User: The target is small ribosomal subunit protein uS19c: MTRSLKKNPFVANHLLRKIEKLNKKAEKEIIVTWSRASTIIPTMIGHTIAIHNGREHLPIYITDRMVGHKLGEFAPTLNFRGHAKNDNKSRR

The starting nanobody, numbered sequentially along its chain, is: QGQLVESGGGLVQPGGSLRLSCADAGDISDIPVLAWYRQAPGKERELVARITSGRYTLYADFVKGRFTISRDNAKSTLYLQMNSLKPEDTAMYYCARRDPSRGGEPYWGQGTRVTVSA

The predicted pose of the binder on its target:
């Protein structure tokens, strides 16, 4: 069985363009995206990205420690309430 | 802390070098992004370089290779080493910080003037 490796991280084109534009600007803007599969890259650090979780866009501030993870890891979907990867769970 | 103070600007001939400094009265160790921007007369302020707390750097296309951004957390100071200066680099240079406590709004210094001419 041949394994498959993805050596180039996926980042949605609209997100790349928005990040590049905002890095050049002197102004703040929250970046809204549906792209849960995009990988966090260093140019995103210091931005707030609002990531769709199936109901709403959750704003997440990007830090150095998040690089290499996917955006969706920080906005758990409504069908999976933080069981797999999130130690800080909501209580009801 | 709210006060960023730029220094090191001045008049320099084409091909010359300057080192800009930006002192912050507060601790910068946890500030996610520190940056240099510049504004020439009649133009919008534009990114020159940025550096993260983890030391990732980004340079604008027009300055890549000639300038080096660095941060010294022990001295609470951001630097921009500027080599091979061109007349097009003439501008007011500002340091900035971005952190979540200001809602992502850049906090600016007062600026230091760089003039590159014969």
């Amino acid at each position: 069985m041949t394994r498959s490796l993805k050596k180039n991280p996926f980042v949605a084109n609209h997100l790349l363009r928005k990040i590049e534009k905002l890095n050049k600007k002197a102004e703040k803007e929250i970046i809204v995206t549906w792209s849960r599969a995009s990988t966090i890259i260093p140019t995103m650090i210091g931005h707030t990205i609002a990531i769709h979780n199936g109901r709403e866009h959750l704003p997440i501030y990007i830090t150095d420690r998040m690089v290499g993870h996917k955006l969706g890891e920080f906005a758990p979907t409504l069908n999976f309430r933080g069981h797999a990867k999130n130690d800080n769970k909501s209580r009801r | 802390q709210g006060q960023l103070v730029e220094s090191g600007g001045g008049l320099v001939q084409p091909g010359g070098s300057l080192r800009l400094s930006c002192a912050d009265a507060g601790d910068i160790s946890d500030i996610p992004v520190l940056a240099w921007y510049r504004q020439a007369p009649g133009k919008e302020r534009e990114l020159v370089a940025r550096i993260t707390s983890g030391r990732y750097t980004l340079y604008a296309d027009f300055v890549k290779g000639r300038f080096t951004i660095s941060r010294d957390n022990a001295k609470s100071t951001l630097y921009l080493q500027m080599n091979s200066l061109k007349p097009e680099d003439t501008a007011m240079y500002y340091c900035a910080r971005r952190d979540p406590s200001r809602g992502g709004e850049p906090y600016w210094g007062q600026g230091t003037r760089v003039t590159v001419s014969a």

Every structure and binding verdict here is predicted, not measured.

In the binder's CDR3, G104 only grazes target K28. Would G104D hurt how this binder sticks to the target?

Advisor: Yes, it's predicted to hurt. The model cannot place this design reliably, so its contacts offer no explanation. The loop may need glycine's flexibility or small size. The starting design remains the reference, the best so far.

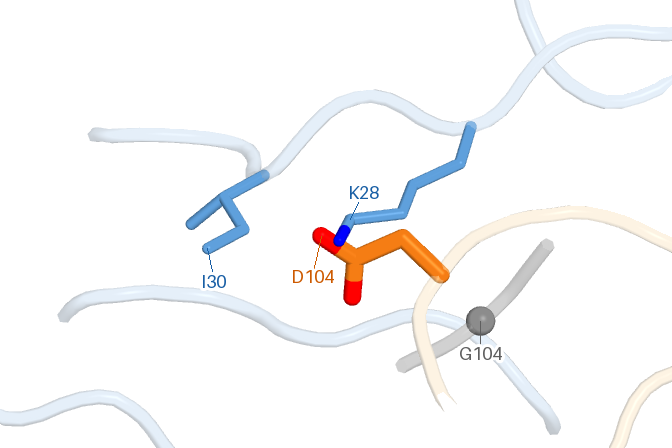
G104D is overlaid on the earlier pose near target K28 and I30, with the old residue gray, the new one orange and target residues blue. These views use one predicted model apiece and draw its polar contacts as dashes; the text counts only contacts that most of the models share.

User: Next door, binder G103 makes a backbone hydrogen bond to target K28. Is G103L an upgrade?

Advisor: Yes, a predicted upgrade, and it becomes the reference. L103 trades that bond for light contact with target I30, T48 and Y61, while binder R50 gains a hydrogen bond to the backbone of target P42. Leucine may suit these partly nonpolar neighbours, though such faint contacts explain little.

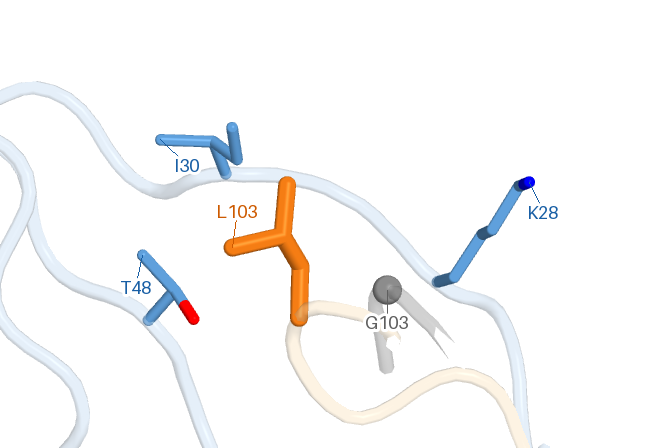
G103L is shown with target K28, I30 and T48.

User: In CDR2, G54 hydrogen-bonds through its backbone to target D64, and binder Y56 rests against target P42, I45 and V67. My colleague thinks G54R with Y56I binds more poorly than the reference. Is that true?

Advisor: Yes, the prediction agrees. R54 keeps the backbone bond and adds packing against D64, but I56 only brushes P42, and binder R50 loses hold of target N23. Removing the broad ring from a hydrophobic patch is a plausible cause, although the swaps are not tested separately.

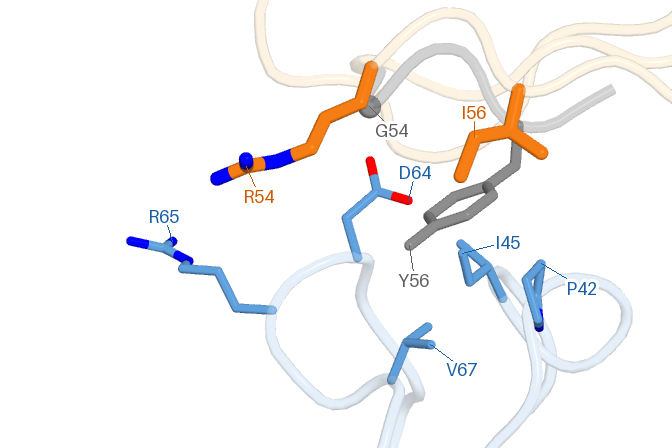
G54R and Y56I appear with target P42, I45, D64, R65 and V67.

User: Consider P100G in CDR3, where the proline lies against target Y61. Does it raise, lower or preserve binding?

Advisor: It lowers predicted binding. G100 makes a backbone hydrogen bond to Y61 in place of the packing, and binder E105 stops packing against target K28. Glycine probably gives up useful surface and loosens the loop.

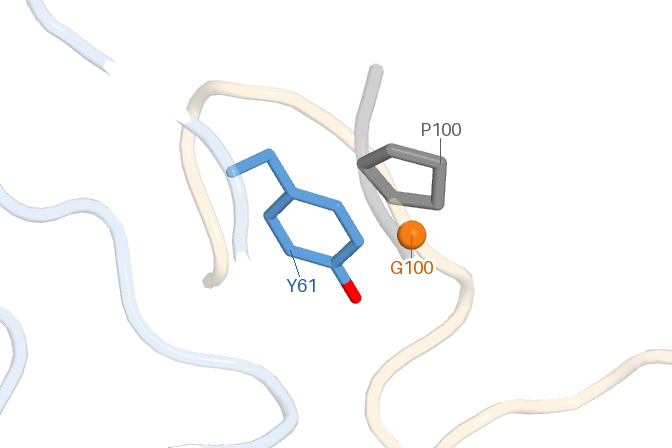
P100G is shown beside target Y61.

User: Binder P32, in CDR1, and P100 both lean on target Y61. Would P32A with P100K weaken the binder's hold?

Advisor: No, the pair should help, actually, and both swaps join the reference. A32 and K100 still meet Y61. Binder R50 gains a hydrogen bond to the backbone of target T43, and binder R98 now contacts target H47. Replacing the prolines may let the loops settle while lysine's long hydrocarbon stem preserves packing, but neither swap can take the credit alone.

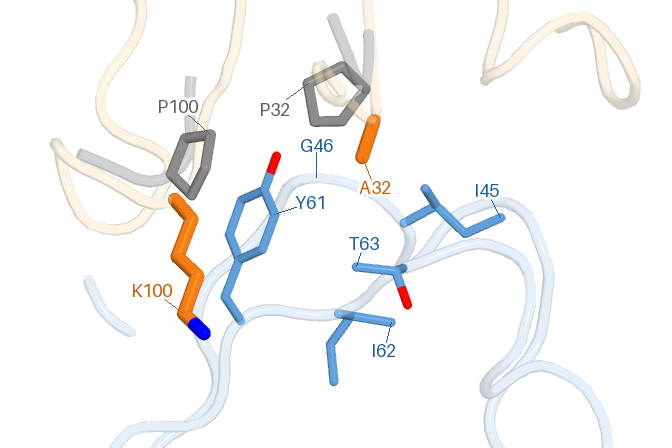
P32A and P100K appear with target I45, G46, Y61, I62 and T63.

User: In CDR3, R98 hydrogen-bonds to the backbone of target L22 and E27, sits against G46 and H47, and bonds to Y61 through its own backbone. Is R98Y an upgrade?

Advisor: No, a large predicted downgrade. No dependable bound arrangement emerges. Arginine offers a long, flexible reach and several hydrogen-bond donors for backbone carbonyls, which a rigid tyrosine ring probably cannot match.

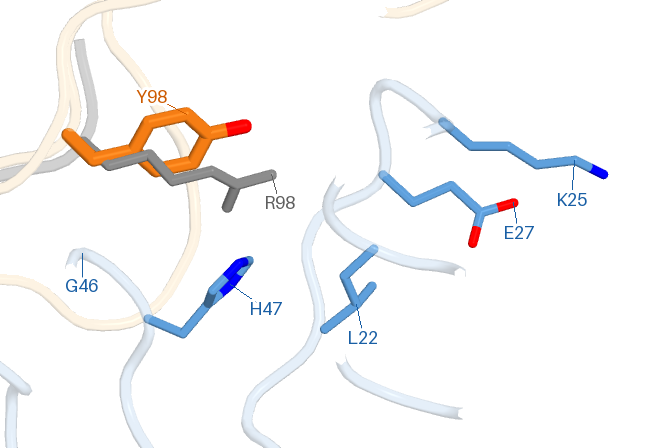
R98Y is overlaid on the earlier pose among target L22, K25, E27, G46 and H47.

User: Suppose that same R98Y comes with G104Y, at a glycine that now skims target G46, T48 and Y61. My colleague expects poorer binding than the reference. What is your opinion?

Advisor: I agree, as computed binding is far poorer. Again the binder's placement is uncertain. R98Y is very damaging alone, so this shows only that G104Y does not rescue it.

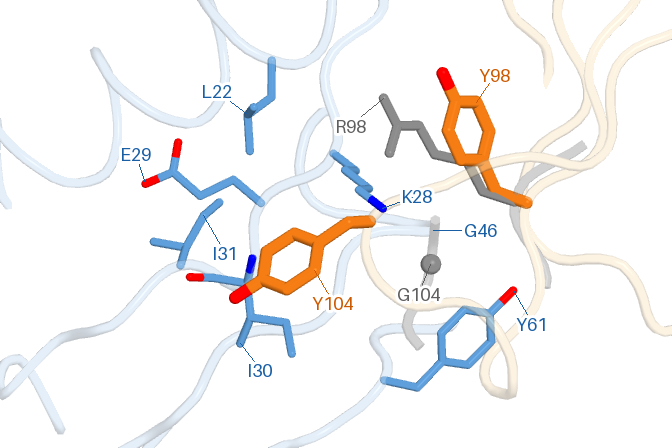
R98Y and G104Y are laid onto the earlier pose near target L22, K28, I30, G46 and Y61.

User: Consider E105I in CDR3. The glutamate lies against target K28 and forms a salt bridge with it. Does binding rise, fall or hold?

Advisor: It is predicted to rise, so E105I enters the reference. I105 packs against target K28 and E29. Binder Y37 adds packing with target N23 and K25, although binder R50 loses hydrogen bonds to target N23 and T43, and binder W108 leaves target A26. An exposed salt bridge is often worth little, and isoleucine may do more by covering the carbon stems of K28 and E29 while removing a negative charge near the latter.

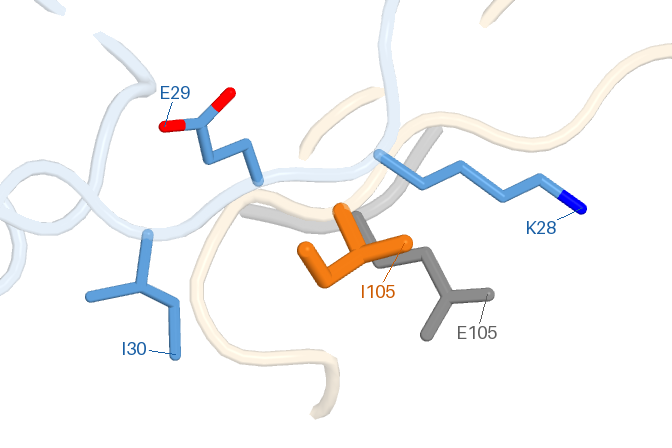
E105I is shown with target K28, E29 and I30.

User: In CDR2, R50 touches target N23 and hydrogen-bonds to the backbone of I45. In CDR3, P106 lies along target A26, E27 and K28. Would R50V with P106F hurt?

Advisor: Yes, it's predicted to hurt badly. The model finds no convincing way to seat this design. Valine cannot make arginine's side-chain hydrogen bond, and phenylalanine may crowd the stretch that proline fits. Either or both could be responsible.

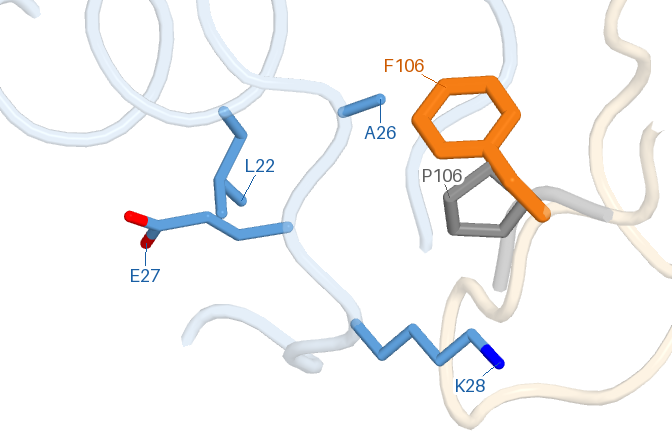
P106F is overlaid on the earlier pose beside target L22, A26, E27 and K28.

User: In CDR2, T52 contacts target I45 and hydrogen-bonds to D64, while binder I105 covers target K28 and E29. Is T52R with I105L an upgrade?

Advisor: No, the prediction is a steep downgrade, with no trustworthy pose to inspect. Arginine might seem a good partner for D64, but it may be too long for threonine's niche. The leucine could also contribute.

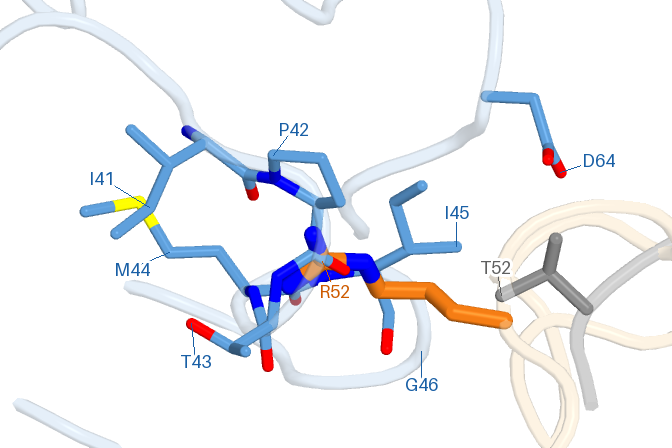
T52R is laid onto the earlier pose near target I41 through G46 and D64.

User: T52Y alone replaces that same threonine beside target I45 and D64. Is it true, as my colleague suspects, that it binds more poorly than the reference?

Advisor: Yes, it is expected to bind far more poorly, and its position on the target is unresolved. This lone swap shows that position 52 is sensitive, probably because a compact residue can both pack and hydrogen-bond where a bulky one cannot fit.

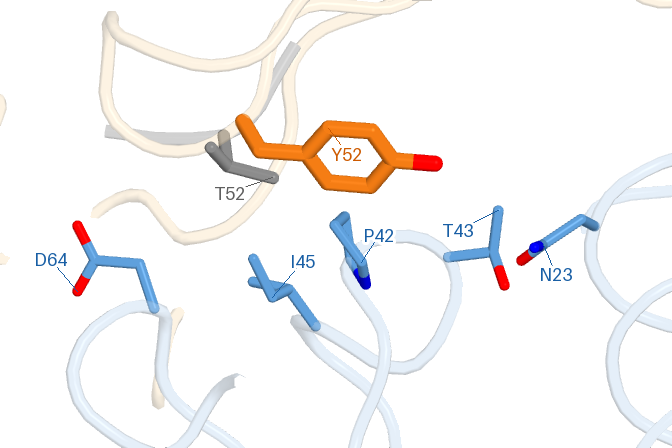
T52Y appears with target N23, P42, T43, I45 and D64.

User: Consider K100I with L103S. Binder K100 rests on target Y61, while binder L103 contacts target I30 and makes a backbone hydrogen bond to T48. Does the pair raise, lower or preserve binding?

Advisor: It sharply lowers modelled binding. I100 still meets Y61, but S103 exchanges leucine's contacts for a backbone bond to target K28. Binder Y37 and R50 also stop packing against target N23. Serine behaves much like the original G103, which hints that losing leucine matters, though K100I may share the blame.

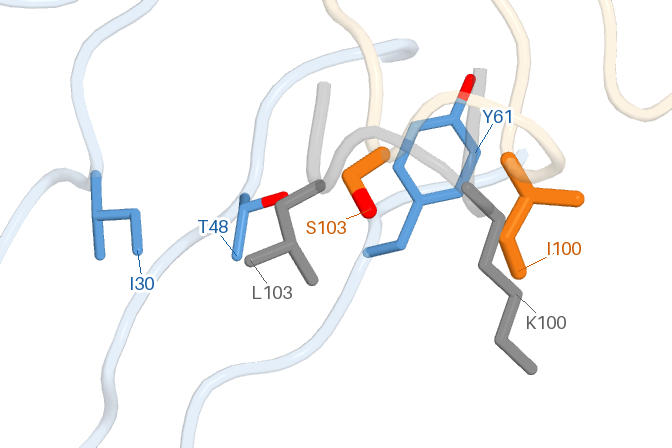
K100I and L103S are shown with target I30, T48 and Y61.

User: Binder G104 lightly touches target G46, T48 and Y61, and binder I105 sits on target K28 and E29. Would G104Q with I105L harm binding?

Advisor: Yes, the predicted harm is large. Both new residues merely graze K28. In CDR1, I31 loses its backbone bond to target Y61, and V33 parts from target G46. A side chain at 104 may reshape the loop, in keeping with G104D, but leucine's different branching could matter too.

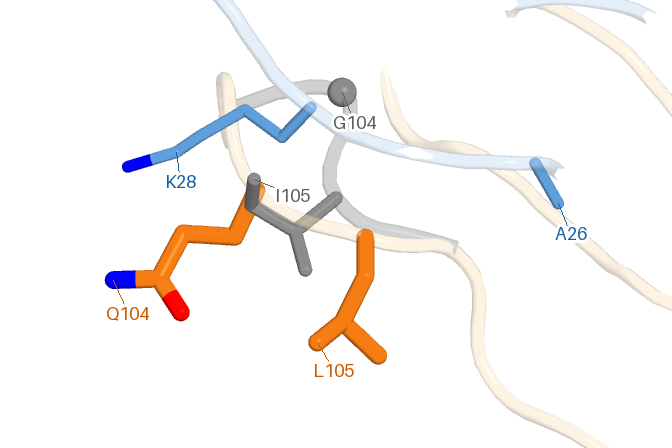
G104Q and I105L appear near target A26 and K28, with the old binder laid onto the new pose.

User: Besides that backbone bond, binder I31 packs against target Y61 and T63, and binder K100 also touches Y61. Is I31V with K100E an improvement?

Advisor: No, a predicted step down. V31 has no consistent target contact, whereas E100 keeps the Y61 packing and adds a backbone bond to it. Binder R50 gains hydrogen bonds, but binder V33 and Y37 lose packing. The shorter valine may be the problem, although the charge reversal cannot be excluded.

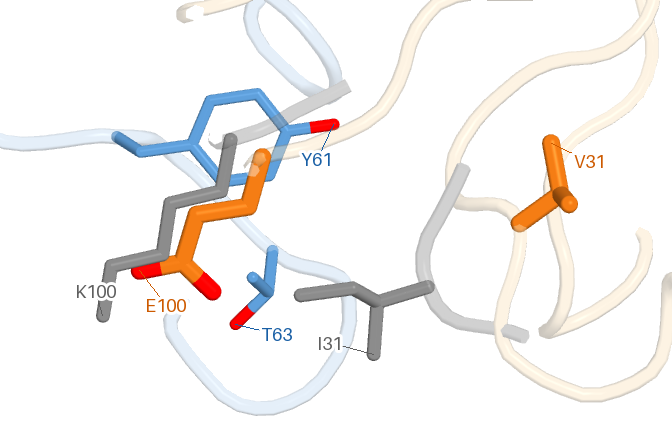
I31V and K100E are shown beside target Y61 and T63.

User: Binder V33 nestles against target I45 and G46, and binder R50 spans target N23 and the I45 backbone. My colleague thinks V33F with R50F binds less well than the reference. Do you agree?

Advisor: Yes, far less well by prediction. No reliable complex forms in the model. The rings may overcrowd the area around I45, and F50 cannot supply arginine's hydrogen bond, but their separate effects are unknown.

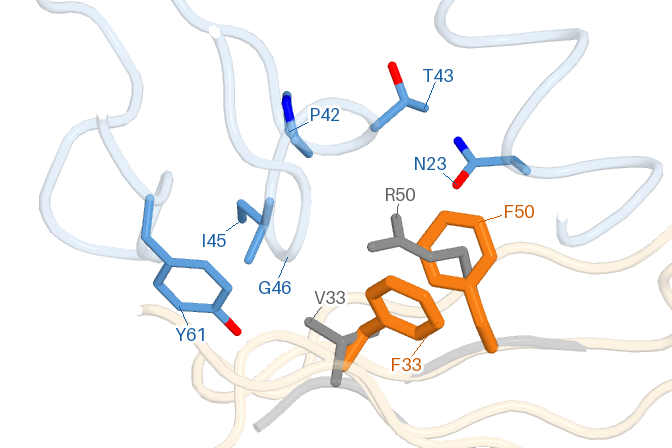
V33F and R50F are overlaid on the earlier pose near target N23, P42, T43, I45, G46 and Y61.

User: Consider R98P. The arginine now bonds to the backbone of target L22, lies against G46 and H47, and bonds through its own backbone to Y61. Does binding go up, go down or stay level?

Advisor: It is predicted to go far down. P98 retains only a glancing contact with Y61, and binder I31 and Y37 lose hydrogen bonds to target Y61 and N23, respectively. Proline lacks both arginine's reach and a backbone NH, which likely leaves it unable to anchor the loop.

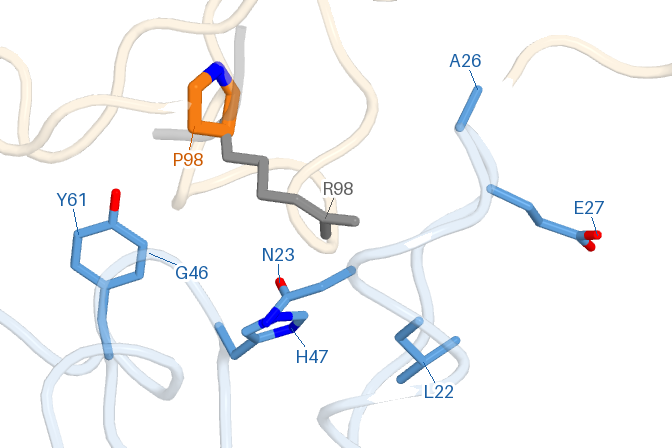
R98P is shown among target L22, N23, A26, E27, G46, H47 and Y61.

User: Would I105T hurt, given that the binder's isoleucine covers target K28 and E29?

Advisor: Yes, it should hurt. T105 keeps K28 but loses E29, binder L103 slips off target I30, and binder I31 loses its bond to target Y61. Threonine branches like isoleucine but is smaller and more polar, so nonpolar surface seems to matter here.

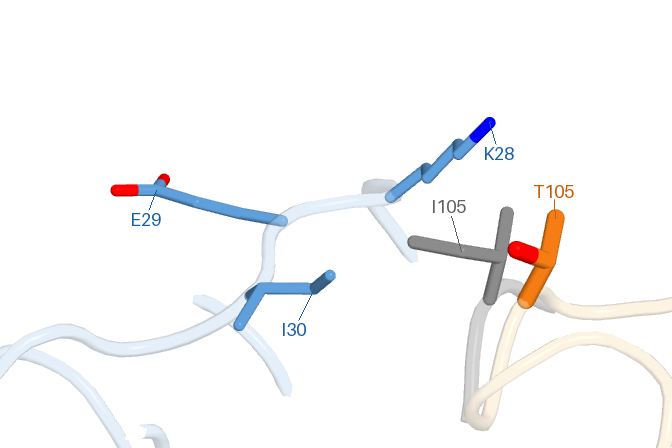
I105T appears with target K28, E29 and I30.

User: Which design is best overall?

Advisor: The one carrying P32A, P100K, G103L and E105I. It is predicted to bind far better than the start, with a confidently modelled interface.

Its sequence is: QGQLVESGGGLVQPGGSLRLSCADAGDISDIAVLAWYRQAPGKERELVARITSGRYTLYADFVKGRFTISRDNAKSTLYLQMNSLKPEDTAMYYCARRDKSRLGIPYWGQGTRVTVSA

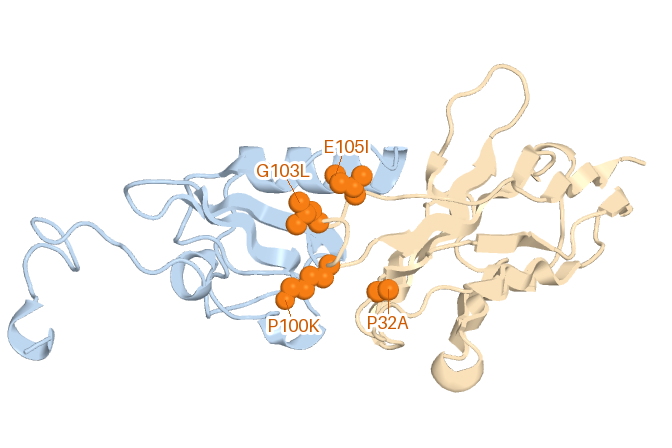
The whole complex shows the target in pale blue and the binder in pale orange, with the side chains from P32A, P100K, G103L and E105I as orange spheres.

User: What does this target want from a binder?

Advisor: The predictions favor polar anchors with closely fitted packing around them. Single swaps support arginine at binder position 98, reaching the backbone of target L22, and compact threonine at 52, between target I45 and D64. They also favor aliphatic side chains in CDR3, with L103 against target I30 and I105 across target K28 and E29, plus glycine at 104 and a residue at 100 that can pack against target Y61.

Binder I31, V33, R50, Y56 and P106 look worth keeping, though that evidence comes from paired swaps. Framework Y37, E44 and L47 meet the target's N23 to A26 stretch, and binder S53 bonds to target D64, but none of these is varied.

The predictions argue against replacing R98, adding bulk at 52, putting a side chain at 104, or using small or polar residues at 103 and 105.